Designing a nanobody against a bacterial nitrogenase-associated protein

The starting design is a 118-residue nanobody, modelled against one side of a bacterial nitrogenase-associated protein.

Target sequence: MAAVDFYEKPGCIGNAKQKRFLWNAGHVLTVHNLLTEPWTPETLRPFFGDLPVSDWFNPTAPPITRGEICPQRIEADAALLAMVGQLILIRRPLLQVGDRKMAGFDLAVIDRWVGLAADSDWKQDVQTCPRTASSSSS

Starting nanobody: QVQLQESGGGLVQAGGSLRLSCAASGSTISTLDNGWYRQAPGKEREFVAAIFDEGDTVYADSVKGRFTISRDNAKNTVYLQMNSLKPEDTAVYYCAVVLLSPIIKLYWGQGTQVTVSS

The two are predicted to dock like this:
């Protein structure tokens, strides 16, 4: 059982499924609205760790889906400033447990980190999630 | 193409104040994200403050309550008022703007030296 700070977009179906996996494993969630959090570049940066800058972005954000923003050619300072100015650009969810911070929700990684329930339902839900299966993995 | 010119740096005693200016040309700054960064010798550049198109501001924890960012749209200029200066504030200060369309691009000024003596 861990105390998890979960930063979400309210009403996002994917974030709701992710919270359910954590709740079913017995974790205690404090849910935050990512889109109203008083982010600064300094408070945001640690969630991304060693991820490439292109992986810091929410790929479904309208500026990205309309081709107005290309994440592959942005330096870190520009990305952070743009994200603080438009919070919809930030990859969701952001997670914190104690001093550890993470962006995104990979069930295998989360299970190793804090533990998930051992029943087969979450393994089936992961395999049917369209976000990963509907795009090429490259 | 955006050009940024910083001014207002200098030598000041601890506890003193300076006001930095960043005059922009080639774009209207009221439609851009505007920021101040600083770099001390041997250290990585760090965020100081930003002002966004709606007028919202954010500050690094190390400068909250001492520094104020503002914008004069008529002069196309961004300011950083620095009060209660400490020796730890010694750095080259850079103005930056982010242009979001058609691609995100970050523009930097040349920098202005701020030195705080005890």
């Amino acid at each position: 059982m861990a105390a998890v700070d979960f930063y979400e977009k309210p009403g996002c179906i994917g974030n709701a499924k992710q919270k359910r996996f954590l709740w079913n494993a017995g974790h205690v969630l404090t849910v935050h609205n990512l889109l109203t959090e008083p982010w600064t570049p300094e408070t945001l940066r640690p969630f991304f760790g060693d991820l490439p800058v292109s992986d810091w972005f929410n790929p479904t954000a309208p500026p990205i889906t309309r081709g107005e923003i290309c994440p592959q050619r942005i330096e870190a300072d520009a990305a952070l400033l743009a994200m603080v100015g438009q919070l919809i650009l930030i990859r969701r969810p952001l997670l914190q447990v104690g001093d550890r911070k993470m962006a995104g929700f990979d069930l295998a990684v989360i299970d190793r980190w804090v533990g998930l329930a051992a029943d087969s339902d979450w393994k089936q839900d992961v395999q049917t999630c369209p976000r990963t299966a509907s795009s090429s993995s490259s | 193409q955006v050009q940024l010119q910083e001014s207002g740096g200098g030598l000041v005693q601890a506890g003193g104040s300076l006001r930095l200016s960043c005059a922009a040309s080639g774009s209207t700054i009221s439609t851009l994200d505007n920021g101040w960064y600083r770099q001390a010798p041997g250290k990585e550049r760090e965020f100081v403050a930003a002002i966004f198109d709606e007028g919202d501001t954010v500050y690094a924890d190390s400068v909250k309550g001492r520094f104020t960012i503002s914008r004069d749209n008529a002069k196309n200029t961004v300011y950083l008022q620095m009060n209660s200066l400490k020796p730890e504030d010694t750095a080259v200060y850079y103005c930056a703007v982010v242009l979001l369309s058609p691609i995100i691009k970050l523009y930097w000024g040349q920098g202005t030296q701020v030195t705080v003596s005890s």

Residues are numbered sequentially along each chain, not by an antibody scheme, and every substitution is in the nanobody. The structures and outcomes here are all computed, so experiments might tell a different story.

The nanobody lies across a target helix carrying D77, A78, L81, A82, V84 and G85. Its D33 (CDR1), F52 (CDR2) and V98 (CDR3) surround target L81, while I104 and L106 of CDR3 reach toward the start of that helix and the preceding loop. In the framework, R45 forms a salt bridge with target D77 and F47 rests on target P41. This design is the current lead until another improves on it.

What does D33W/L106Y, in CDR1 and CDR3, do to the design? Predicted affinity is far lower. In the lead, D33 lies against target L81 and L106 against target E75, D77 and A78. With aromatic rings at both positions, no reliable binding arrangement emerges. Crowding is plausible, but this pair alone cannot show which ring is responsible.

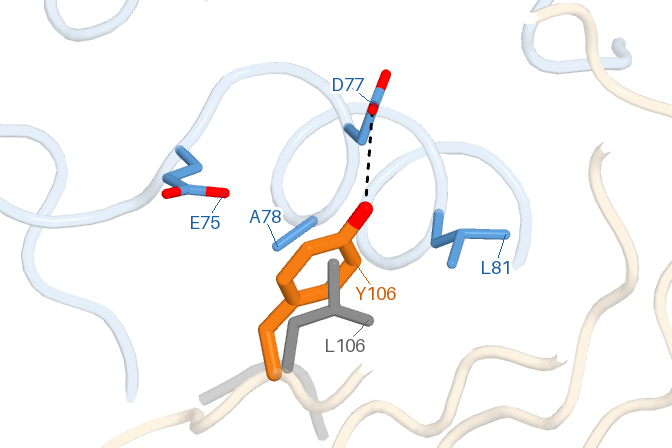
L106Y beside target E75, D77, A78 and L81, with the old side chain gray, the new one orange and the target's residues blue. Throughout, dashed lines are the polar contacts of just the one model drawn; the text counts only contacts that most of the models share.

How does L106Y fare alone? It is predicted to be strongly deleterious. Leucine's contacts with target E75, D77 and A78 give way to an uncertain placement of the whole nanobody. Tyrosine is therefore enough to cause such a loss, perhaps because its rigid ring fits poorly against the helix, and the effect of D33W remains unknown.

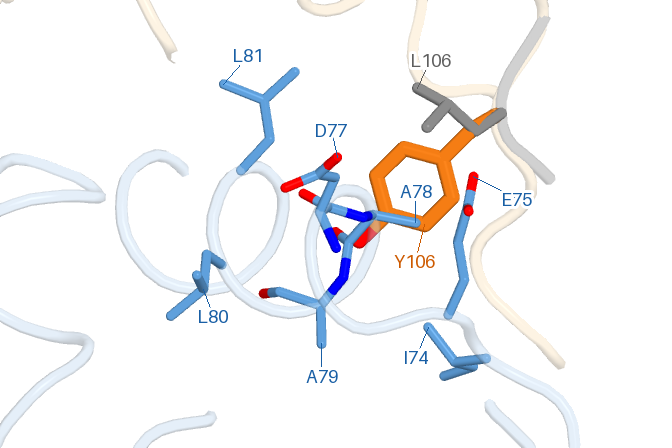
L106Y laid onto the earlier design's pose, near target E75, D77, A78 and L81.

What about L106M at the same position? Computed binding goes up, and this design becomes the current lead. Methionine touches the same target residues as leucine, E75, D77 and A78, so the list of partners does not explain the gain. Its unbranched, flexible chain may settle more comfortably among them.

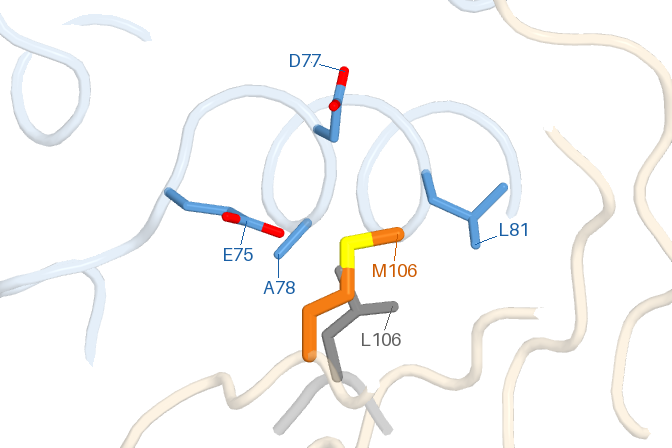
L106M with target E75, D77, A78 and L81.

How does the lead respond to A50L/V98A, in CDR2 and CDR3? The pair is predicted to be severely damaging. A50 only grazes target L81, while V98 sits against target A78 and L81, and the variant cannot be placed with confidence. Leucine may crowd the helix, alanine may leave a cavity, or both.

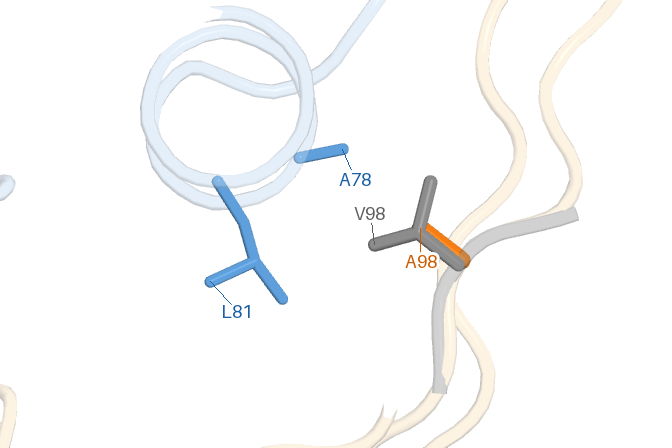
V98A laid onto the earlier design's pose, with target A78 and L81.

What follows from I103D in CDR3? Predicted affinity is lower. Isoleucine brushes target C70 and Q72, whereas aspartate brushes only C70. So small a change explains little, though a negative charge may be unwelcome near a target loop that includes E68 and E75.

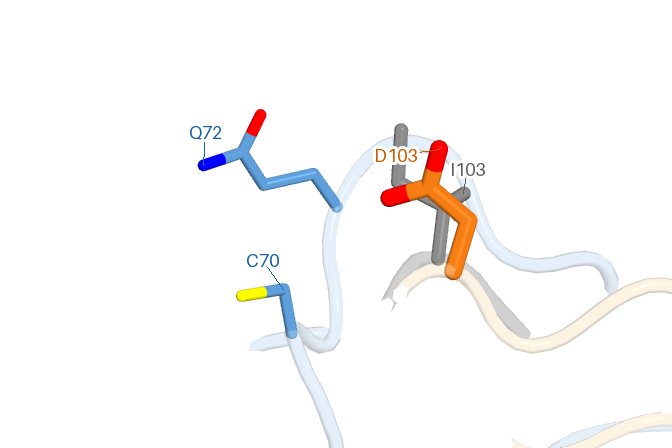
I103D with target C70 and Q72.

What is the effect of G35N/P102T, in CDR1 and CDR3? Computed binding goes down sharply. G35 has no lasting contact with the target, but P102 makes a backbone-to-backbone hydrogen bond with target C70. The variant finds no dependable position. Glycine and proline both influence backbone shape, so either substitution could distort the binding surface.

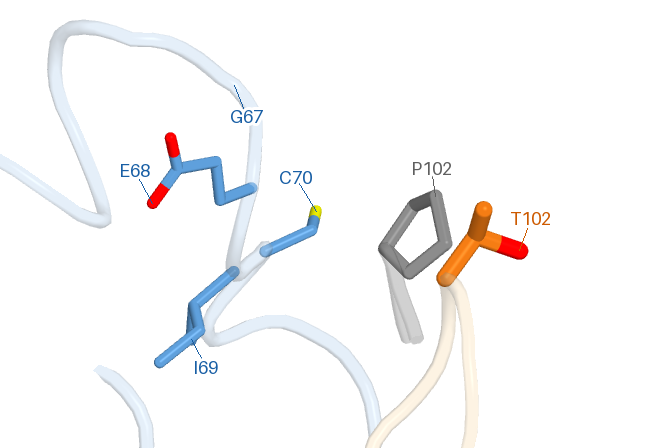
P102T laid onto the earlier design's pose, with target G67, E68, I69 and C70.

How does N34R/L100V, also in CDR1 and CDR3, compare? It is predicted to be neutral, and the lead stays. Neither asparagine nor arginine at 34 engages the target steadily. L100 skims target E68, I69, A82 and Q86, and valine skims only E68. Meanwhile nanobody M106 gains contact with target L81 as D33 loses it. Both substituted positions appear peripheral here.

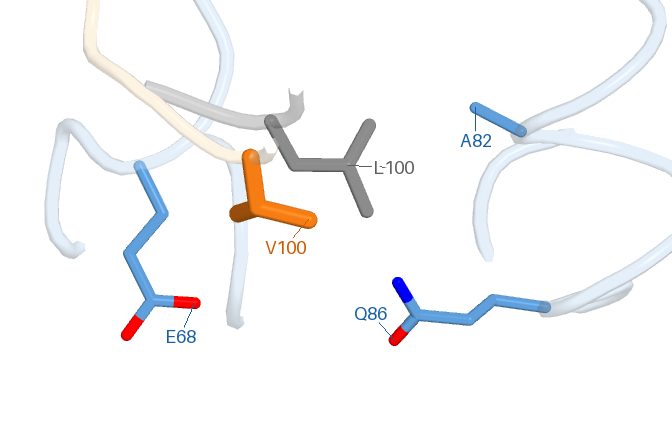
L100V with target E68, A82 and Q86.

What happens with M106N in CDR3? Predicted affinity is much lower. Methionine's packing against target E75, D77 and A78 is replaced by no clear binding arrangement. Although two of those neighbors are acidic, the spot seems to need nonpolar packing that a short, polar amide cannot supply.

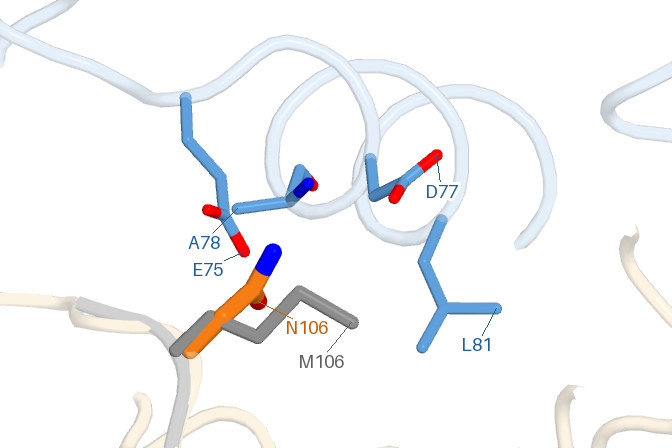
M106N laid onto the earlier design's pose, with target E75, D77, A78 and L81.

And M106P? This substitution is predicted to be highly deleterious, again leaving the nanobody's placement uncertain. Proline is largely nonpolar, but it lacks methionine's reach toward target E75, D77 and A78 and constrains the backbone. Either property could account for the loss.

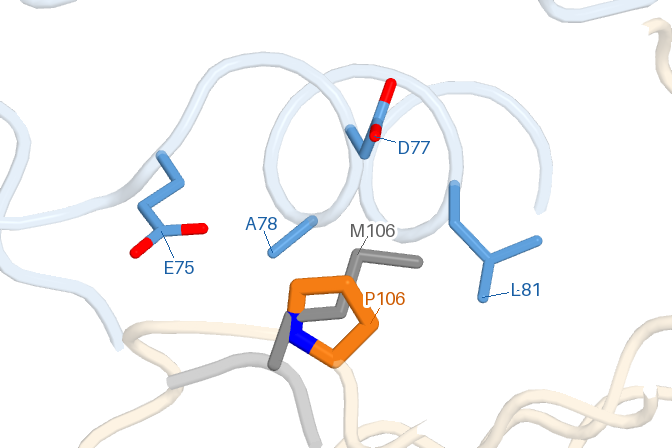
M106P with target E75, D77, A78 and L81.

What does D56R in CDR2 do? It is predicted to be advantageous and joins L106M in the current lead. Aspartate makes no stable target contact, whereas arginine hydrogen-bonds to the backbone of target V84. Exposed carbonyls at the end of a helix generally suit a long, positively charged donor. CDR3 also draws closer: L100 meets target I69, I104 meets target A82, and S101 hydrogen-bonds to the backbone of target E68.

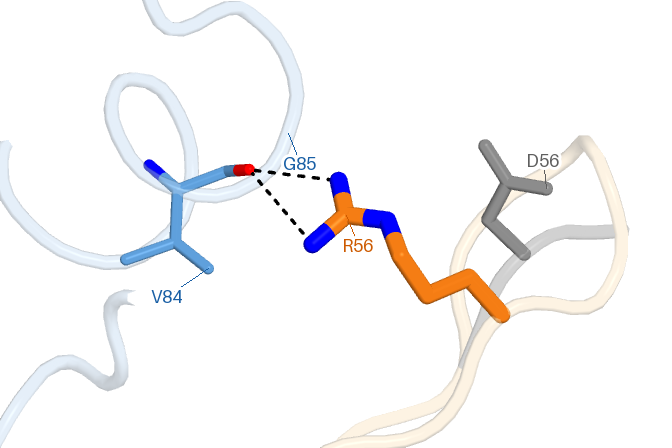
D56R with target V84 and G85.

How does R56K compare with this lead? Lysine is predicted to be tolerated, with about equal binding, so arginine stays. The hydrogen bond to the target's V84 backbone survives, although nanobody I104 loses touch with target A82. This suggests that reach and a positive donor matter more than arginine's particular shape.

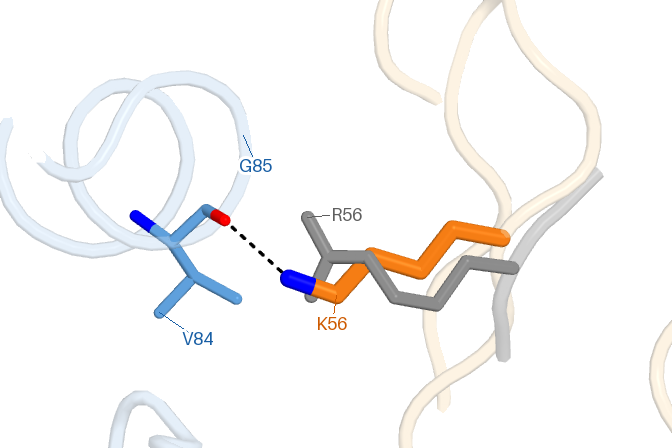
R56K with target V84 and G85.

What comes of V58S in CDR2? Computed binding goes down. Valine rests against target V84, while serine instead hydrogen-bonds to the backbone of target W39. Nanobody E46 also comes near the similarly charged target E42. The new bond apparently does not repay the lost hydrophobic contact and possible repulsion.

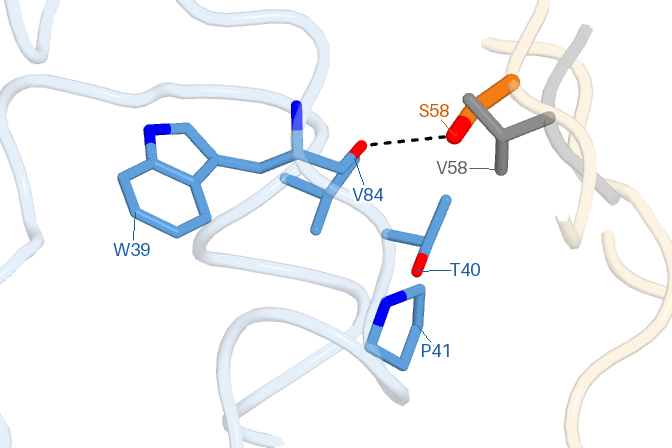
V58S with target W39, T40, P41 and V84.

How does D33F/M106L, in CDR1 and CDR3, fare? Predicted affinity is lower. Phenylalanine keeps aspartate's contact with target L81, and leucine at 106 trades target E75 for L81. The nanobody's Y37 and F47 gain contacts, but F52 loses target L81, V58 loses V84 and L100 loses A82, while E46 approaches target E42. Leucine already trailed methionine in the predictions, so the decline cannot be pinned on D33F.

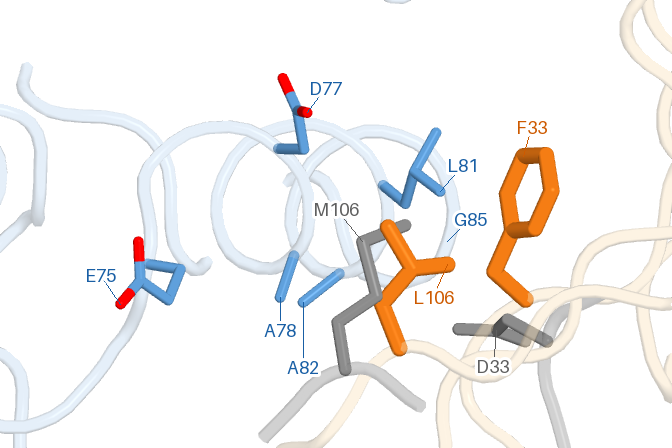
M106L and D33F with target E75, D77, A78, L81, A82 and G85.

What does F52L/R56Y do in CDR2? The pair is predicted to be very damaging. Leucine retains phenylalanine's contacts with target V84 and G85 but not L81. Tyrosine gives up the hydrogen bond to the target's V84 backbone and merely grazes P38. Nanobody S101 also loses its bond to target E68. Both substitutions remove plausible anchors, and their shares cannot be separated.

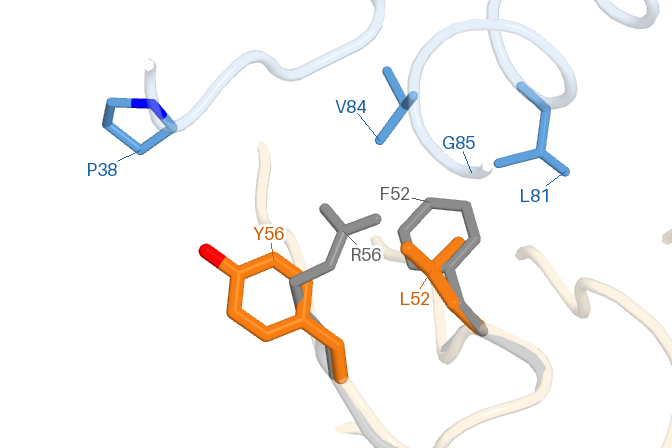
F52L and R56Y with target P38, L81, V84 and G85.

What is the result of V98L/L100K in CDR3? It is predicted to be beneficial and becomes the current lead. Leucine at 98 extends valine's packing on target A78 and L81 to A82, while lysine at 100 gives up target I69 and A82 without finding a steady partner. The loop's contacts shift: I103 lies against target E68, I104 bonds backbone to backbone with it, and M106 reaches target L81. The S101 and P102 hydrogen bonds disappear, as does V58's contact with target V84. Fuller packing on the helix may help, as may positive charge near acidic residues, but neither substitution was tried alone.

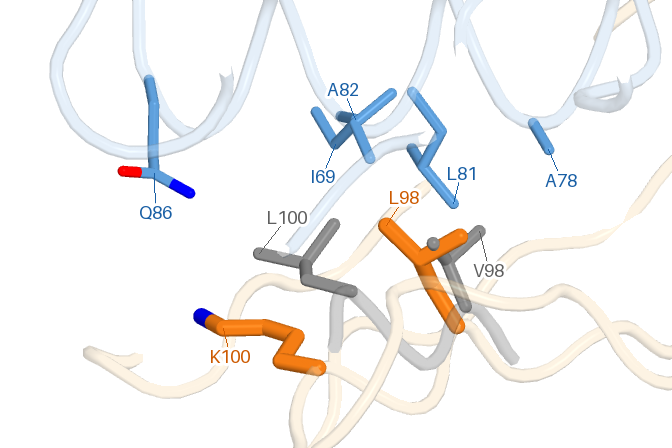
V98L and L100K with target I69, A78, L81, A82 and Q86.

The best design overall is D56R/V98L/L100K/L106M, with far higher predicted affinity than the start and a confidently modelled interface.

Final nanobody: QVQLQESGGGLVQAGGSLRLSCAASGSTISTLDNGWYRQAPGKEREFVAAIFDEGRTVYADSVKGRFTISRDNAKNTVYLQMNSLKPEDTAVYYCAVLLKSPIIKMYWGQGTQVTVSS

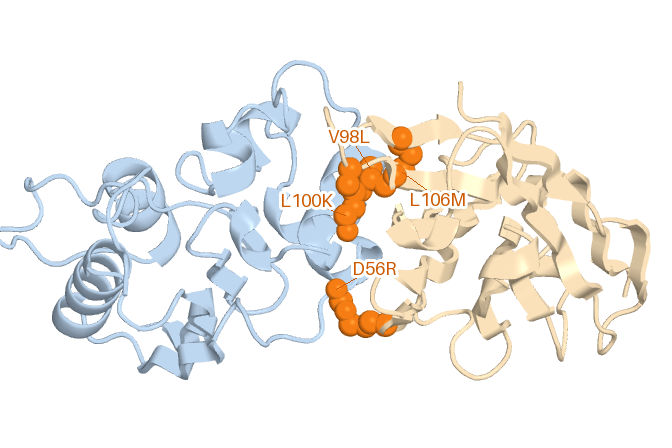
The final complex, with the target pale blue, the nanobody pale orange and the side chains that differ from the start as orange spheres.

The predictions favor a nanobody that covers the target helix around A78, L81, A82 and V84 with well-fitted nonpolar side chains: methionine at 106, phenylalanine at 52 and leucine at 98, the last tested only alongside K100. They also favor arginine or lysine at 56 to bond with the target's V84 backbone, and valine over serine at 58. Around this core, the best design pairs framework R45 with target E75 and D77 and joins the CDR3 backbone to target E68, while positions 34 and 100 seem more permissive. The predictions argue against tyrosine, asparagine or proline at 106 and aspartate at 103. They also advise caution in reshaping positions 50 and 98 or 35 and 102, where the evidence comes only from paired substitutions.